A minibinder against a Francisella death-on-curing toxin

The target was a type II toxin-antitoxin system death-on-curing family toxin from Francisella, possibly a single domain of it.

Target sequence: MILELIKTFSYTWFSLQSYDEQKFPKTDTTSDIDISIKNLYQDLQQLKADLINKKEANPLFAQEKSKGNLESIVNNVFQNVFGQELYPSVEEKSAHLLYFIIKNHPFNDGNKRSGAFAFIWLLQKF

Starting binder, the initial reference: VWRRLLRPPDSPAGERARRLALGYLMGAIAEAVEQDRPPVLPDPAEMTPERAEAGDRRLRRLLQ

Co-folded model of the target and the binder:
Amino acid sequence: MILELIKTFSYTWFSLQSYDEQKFPKTDTTSDIDISIKNLYQDLQQLKADLINKKEANPLFAQEKSKGNLESIVNNVFQNVFGQELYPSVEEKSAHLLYFIIKNHPFNDGNKRSGAFAFIWLLQKF
Amino acid sequence: VWRRLLRPPDSPAGERARRLALGYLMGAIAEAVEQDRPPVLPDPAEMTPERAEAGDRRLRRLLQ
């Protein structure tokens, strides 16, 4: 299951990333964290819909236990402390994003799969 | 360094290299989760196919 997930998102994101990079040079800034959270949540909801269609998830997949749980984790990962990024590289940010999603369990179900998705999703953005 | 390993040339060899790098990186994160410790990025210079495959197995066990 997870290998298929990685394969699926790698192919899809690689194709989209190559197309967007040719037309859209927006890799200079990390200041749009709110936009990134919306995009992550929207893509997670697309993953949920796909998994429900395959009978591999239910409506609780990627449903926050409390409003703002995902946002809090993302903000924590992207935060600056004393004027410096807590996790300076995209790789460190992605690693902690996956870690906190699994450990903090922000969703009612699918925390591990959502974490793996978010990891690959963030890596492919930068 | 990791960024370049995860964005290789668009080719069959590049695709395979990316999958190995993902396995190695995500395996280290899975280990950190199992040990209840913050993740520390592994050294990309120490990546081998065997270590990448071991990482993939650890990740699969975590996600079961």

All structures and effects on binding described here were predicted by computer, not measured.

The first design carried D36A, removing a binder loop aspartate that formed a salt bridge with target K103. It ranked worse than the reference. The alanine only grazed target Y99, and the binder shifted, with its L6 losing contact with target L123. The charge pair had probably helped fix the loop in place.

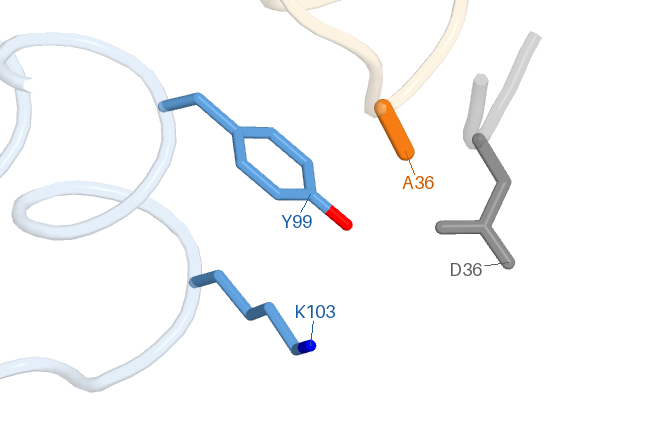
D36A near target Y99 and K103, with the old side chain gray, the new one orange and target residues blue. Dashes in these pictures mark polar contacts in a single prediction; the text goes by what most predictions agree on, which may be fewer bonds.

P38Y changed a proline in the same loop that had only lightly touched target H96 and Y99. This design underperformed in silico, and no reliable placement of the binder emerged. Proline restricts the backbone, so it may have shaped the loop in a way that a bulky tyrosine could not.

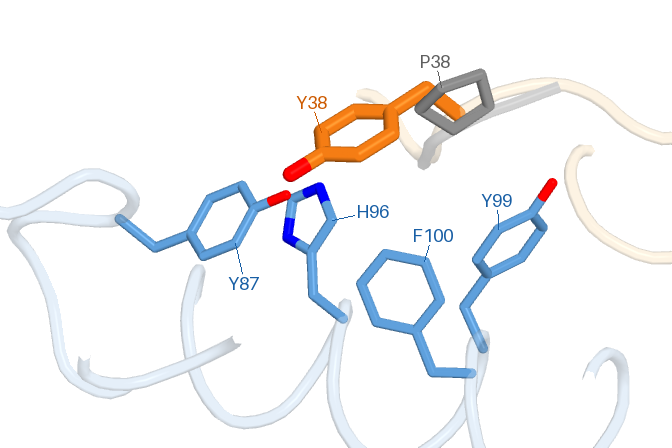
P38Y laid onto the earlier pose, with target Y87, H96, Y99 and F100.

In the binder's second helix, I29V shortened a side chain that rested against target A95, L98 and F119. The modelled interface improved, and this design became the reference. Valine kept A95 and L98 and exchanged F119 for Y99, while binder A32 also came to rest on Y99. Losing a methylene group while staying branched and nonpolar may have let the helix settle closer to the tyrosine.

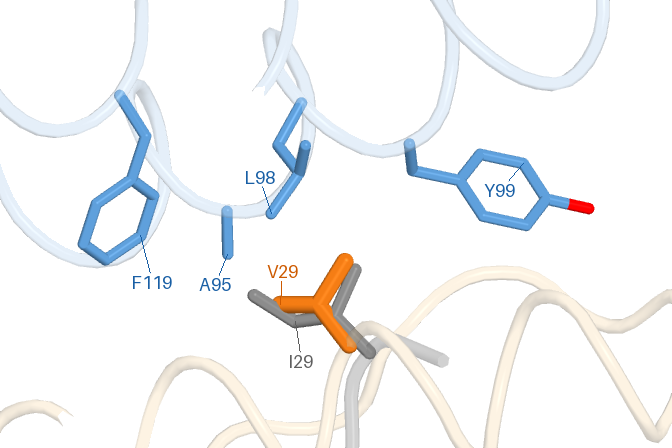
I29V among target A95, L98, Y99 and F119.

D56E lengthened an acidic residue in the third helix that just reached target M1 and I2. The ranking was essentially unchanged, and the edit was not kept. Glutamate lay against target M1, I2 and L3 and hydrogen bonded to the I2 backbone, but binder M26 lost target A116 and binder L62 lost target I102. Gains at this edge may have been offset by those losses.

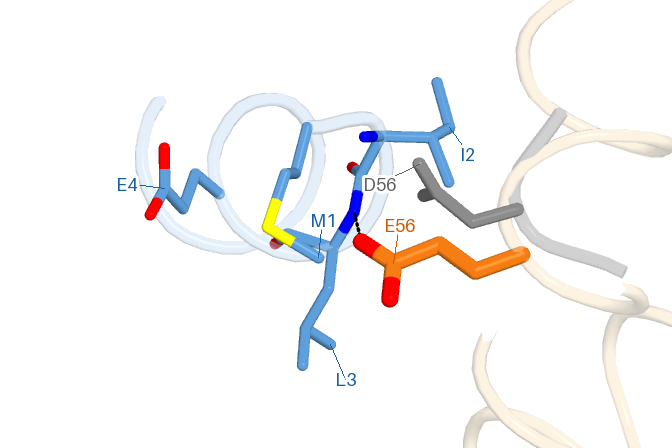
D56E beside target M1, I2, L3 and E4.

R4E reversed the charge of a first-helix residue that had no consistent contact with the target. The design ranked level with the reference, which stayed in place. Glutamate found no lasting partner either, suggesting that charge mattered little at this position.

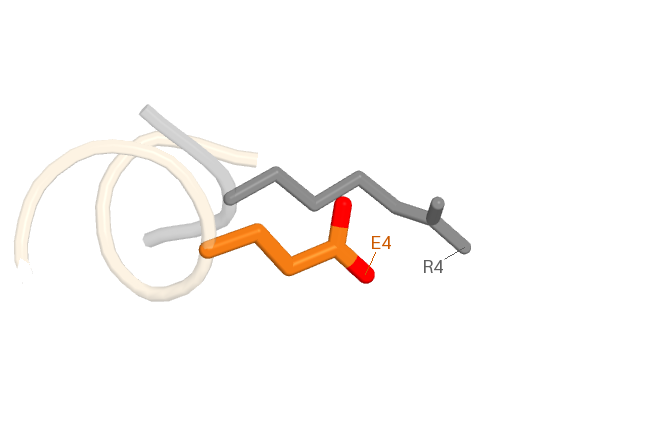
R4E, with no target residue close enough to be drawn.

L62A trimmed a third-helix leucine that lay against target I102 and hydrogen bonded through its backbone to target K112. The predicted loss was large. The binder could no longer be placed with confidence. Alanine retains the backbone atoms needed for that bond, so the fit of the leucine side chain was probably what secured this end of the helix.

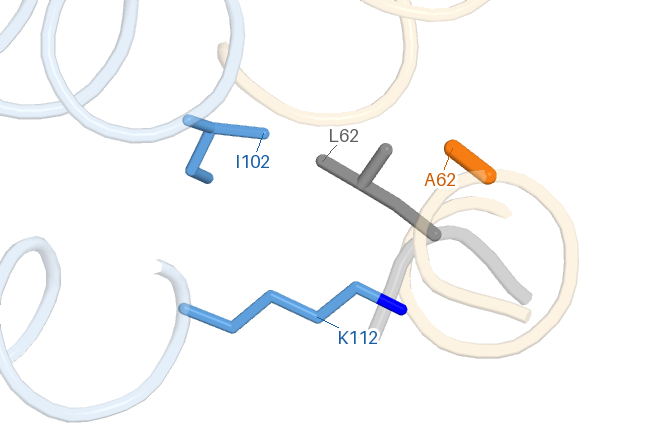
L62A with target I102 and K112.

V1S replaced the binder's N-terminal valine, which made no persistent contact with the target. The result was a large predicted gain, and the design, now carrying V1S + I29V, became the reference. Serine also stayed clear of the target, so the contacts did not explain the gain. One possibility is that serine, which often caps the start of a helix, suited this position better than a greasy valine.

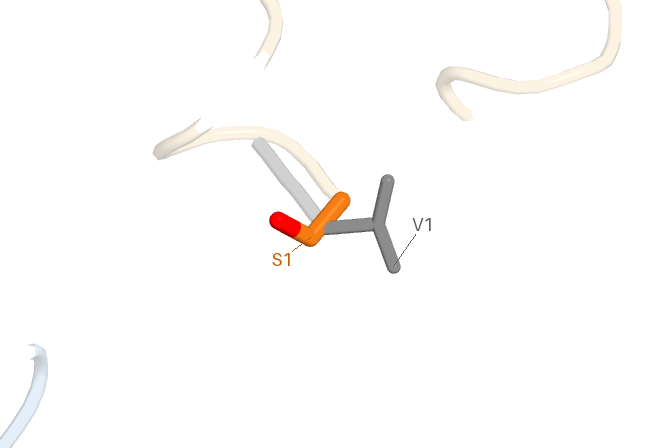
V1S, with no target residue near enough to be shown.

A32G removed the methyl group with which the second helix leaned on target Y99. The modelled interface deteriorated. Glycine hardly reached the tyrosine, and the binder moved, losing contacts from its L6, R19 and L22 to target L123, L3 and I6, respectively. Alanine probably supplied both a close fit against the ring and helix stability that flexible glycine lacks.

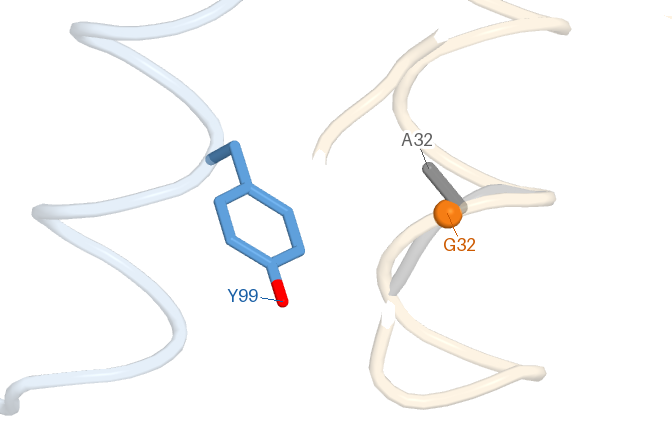
A32G beside target Y99, with the old binder laid onto the new pose.

L59M exchanged a third-helix leucine, which sat against target I2, for an unbranched side chain of similar size. There was no appreciable predicted change, and leucine stayed. Methionine only brushed target L98, while binder L63 picked up the contact with I2. That neighbour may have compensated for the loss.

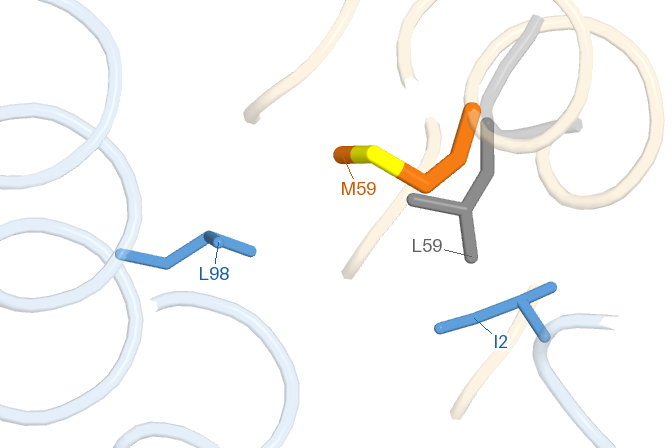
L59M with target I2 and L98.

R3Q took the charge from a first-helix arginine that lay on target F126. The design neither outperformed nor underperformed the reference in silico and was set aside. Glutamine made only glancing contact with target E91, which binder L25 now also touched. The arginine's contact with F126 appeared to be dispensable.

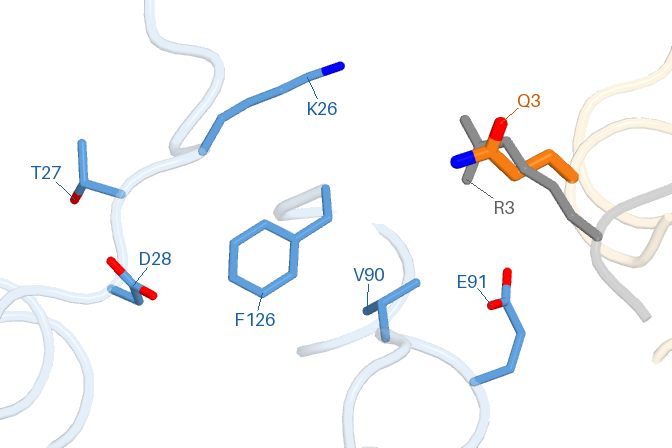
R3Q near target K26, T27, D28, V90, E91 and F126.

M26F introduced an aromatic ring where a second-helix methionine had nestled against target A116 and F119. It ranked worse. Phenylalanine kept F119 and reached target L98 in place of A116, while binder L22 lost target I6 and binder R7 lost its hydrogen bond to the backbone of target L123. This hydrophobic patch seemed to suit a long, pliable side chain better than a rigid ring.

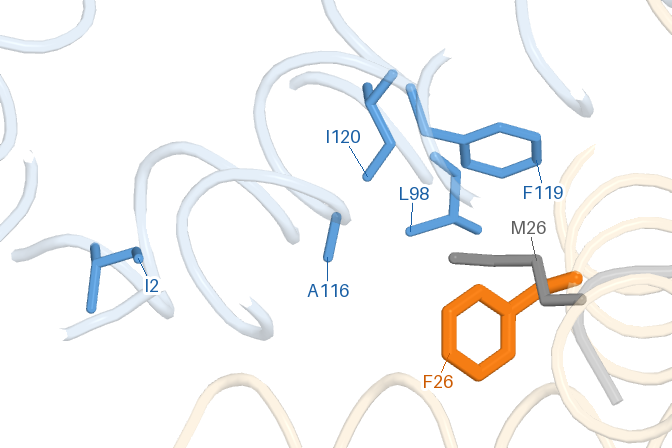
M26F among target I2, L98, A116, F119 and I120.

L62F enlarged the leucine that met target I102 with its side chain and target K112 with its backbone. The design strongly underperformed in silico. Phenylalanine preserved both interactions and also lay against K112, but binder A32 and R37 lost their contacts with target Y99. The ring may have wedged the binder slightly out of register. Taken with the alanine result, this suggested a site with narrow size requirements.

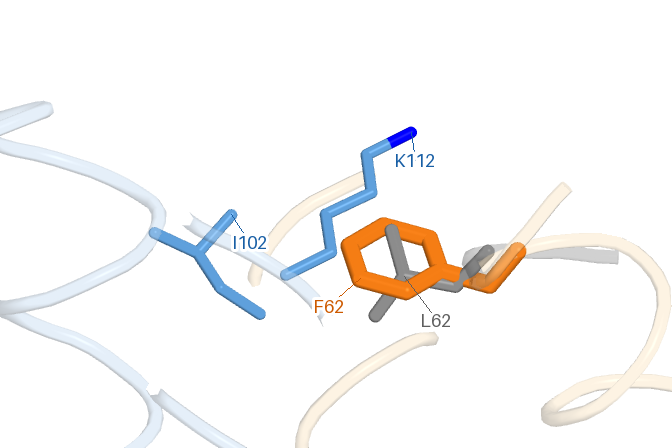
L62F next to target I102 and K112.

L41E put a negative charge in place of a binder loop leucine that rested on target E91 and E92. A predicted loss followed. The new glutamate held no stable contact, and the binder shifted, its R19 and L22 leaving target L3 and I6. Repulsion between the acids may have contributed, along with the loss of nonpolar packing against the carbon portions of the target's glutamates.

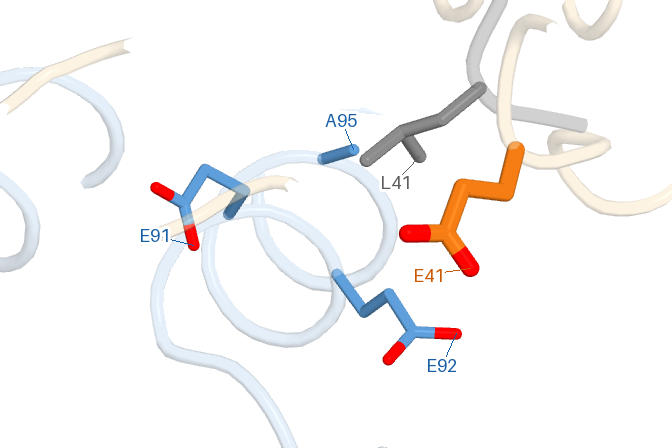
L41E near target E91, E92 and A95.

Q64K added a positive charge at the binder's C-terminus, where glutamine made only marginal contact with target K112. The modelled interface was about as good as before, so the reference stood. Lysine touched K112 just as lightly, probably leaving it free to avoid the like charge.

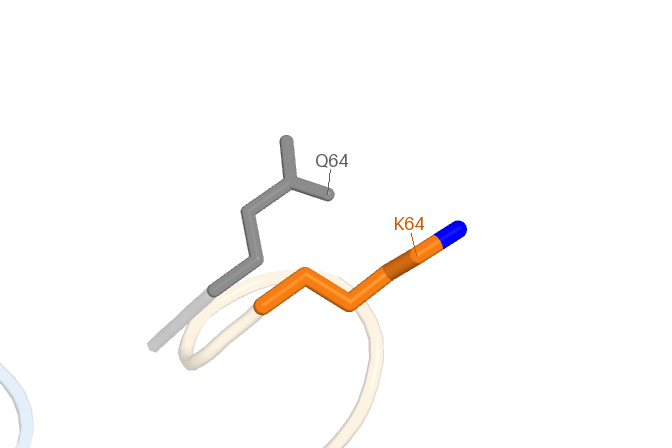
Q64K, with no target residue within drawing range.

L41K placed a positive charge at the loop position where leucine touched target E91 and E92. This design ranked far worse. Lysine lay against E92 but formed no salt bridge, and the binder again shifted away from its contacts with target L3 and I6. Since both charges fared worse than leucine, nonpolar packing probably mattered more here than complementing the nearby acids.

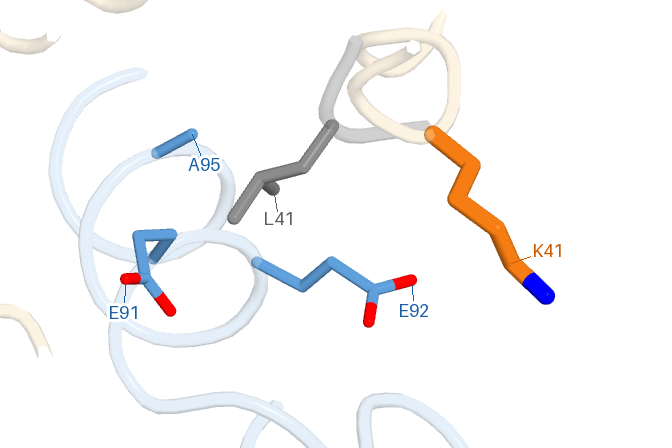
L41K beside target E91, E92 and A95.

M26P substituted proline for the second-helix methionine that contacted target A116 and F119. The modelled interface deteriorated sharply. Proline had no lasting target contact, the binder moved, and its W2, L6 and R7 lost interactions with target E91 or L123. Proline lacks both methionine's reach and the backbone NH that a helix needs, so it probably vacated the patch and distorted the helix as well.

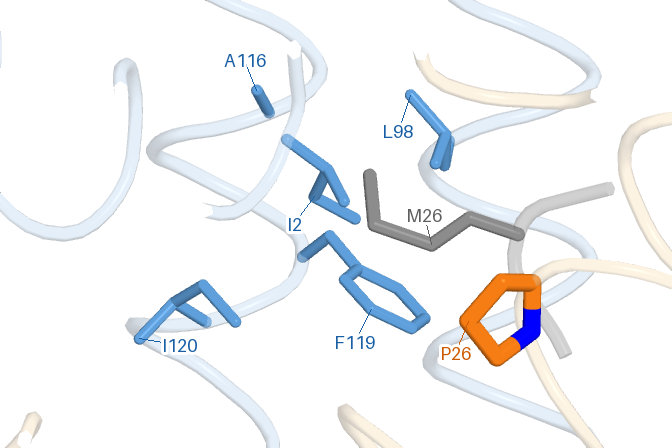
M26P with target I2, L98, A116, F119 and I120.

L62S made a small polar residue of the leucine that touched target I102 and hydrogen bonded to target K112. It brought a large predicted loss. Serine maintained neither interaction, and binder R19 lost target L3. With alanine, phenylalanine and serine all ranking far below leucine, the site appeared to need a medium-sized aliphatic side chain.

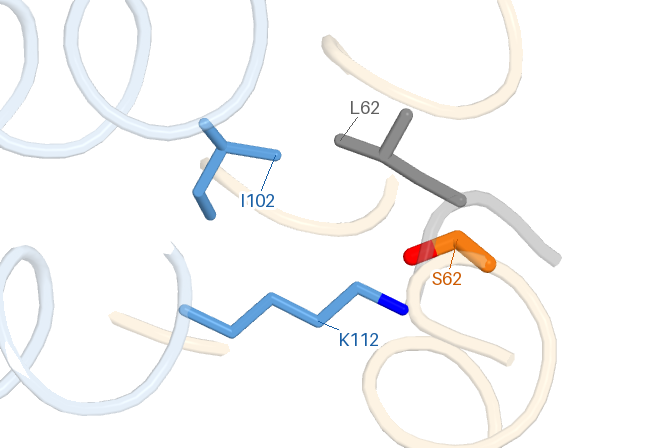
L62S near target I102 and K112.

A32I placed a larger, branched side chain where the second-helix alanine met target Y99. The design fell far short of the reference in silico and yielded no dependable binding pose. Isoleucine was probably too bulky for the gap. Glycine had also ranked worse, suggesting room for a methyl group and little more.

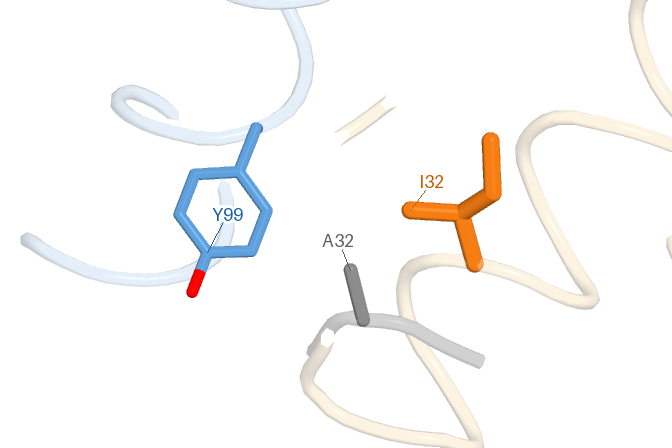
A32I beside target Y99.

L22A shortened a second-helix leucine that lay against target I6. It ranked much worse than the reference. Alanine no longer reached I6 and only skimmed target F119, while binder R60 lost target M1. Binder M26 gained a contact with target L98, but that apparently could not make up for the missing hydrophobic bulk.

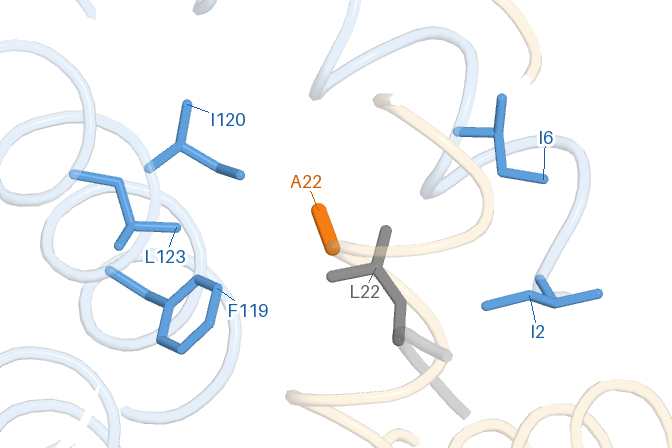
L22A among target I2, I6, F119, I120 and L123.

The best design overall carried V1S + I29V. It ranked far better than the starting binder, and its interface was predicted with confidence.

Final binder: SWRRLLRPPDSPAGERARRLALGYLMGAVAEAVEQDRPPVLPDPAEMTPERAEAGDRRLRRLLQ

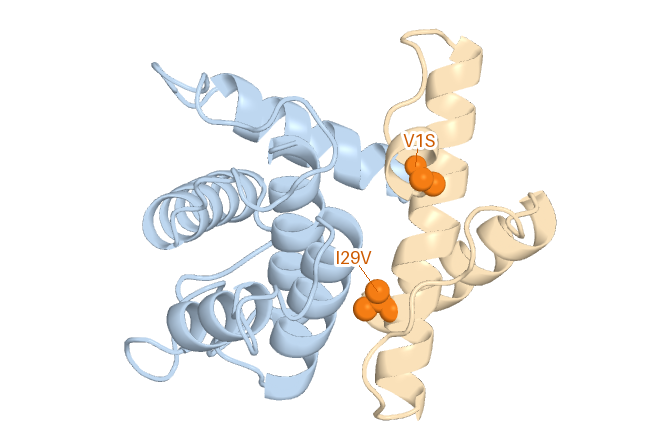
The whole final complex, with the target pale blue, the binder pale orange and the side chains that differ from the start as orange spheres.

The predictions favored a closely fitted, largely nonpolar face against the target's helices. On the binder's second helix, that meant leucine at 22 against target I6, flexible methionine at 26 against target A116 and F119, compact valine at 29 against target A95, L98 and Y99, and alanine at 32 against Y99. On the third helix, it meant leucine at 62, touching target I102 with its backbone bonded to target K112. In the binder's loop, they favored aspartate at 36 opposite target K103, proline at 38, and leucine at 41 over target E91 and E92. Binder W2, L6, R7, L25, V33, P39 and L63 also contacted the target, but were never edited.

Binder positions 3, 4, 56, 59 and 64 tolerated the substitutions tried, and serine was strongly preferred to valine at position 1 despite making no steady contact. The predictions argued against shrinking binder L22 or L62, adding bulk at 26, 32 or 62, putting proline at 26 or glycine at 32, and placing either charge at 41. Overall, they favored side chains sized to their sites over larger ones or additional peripheral contacts.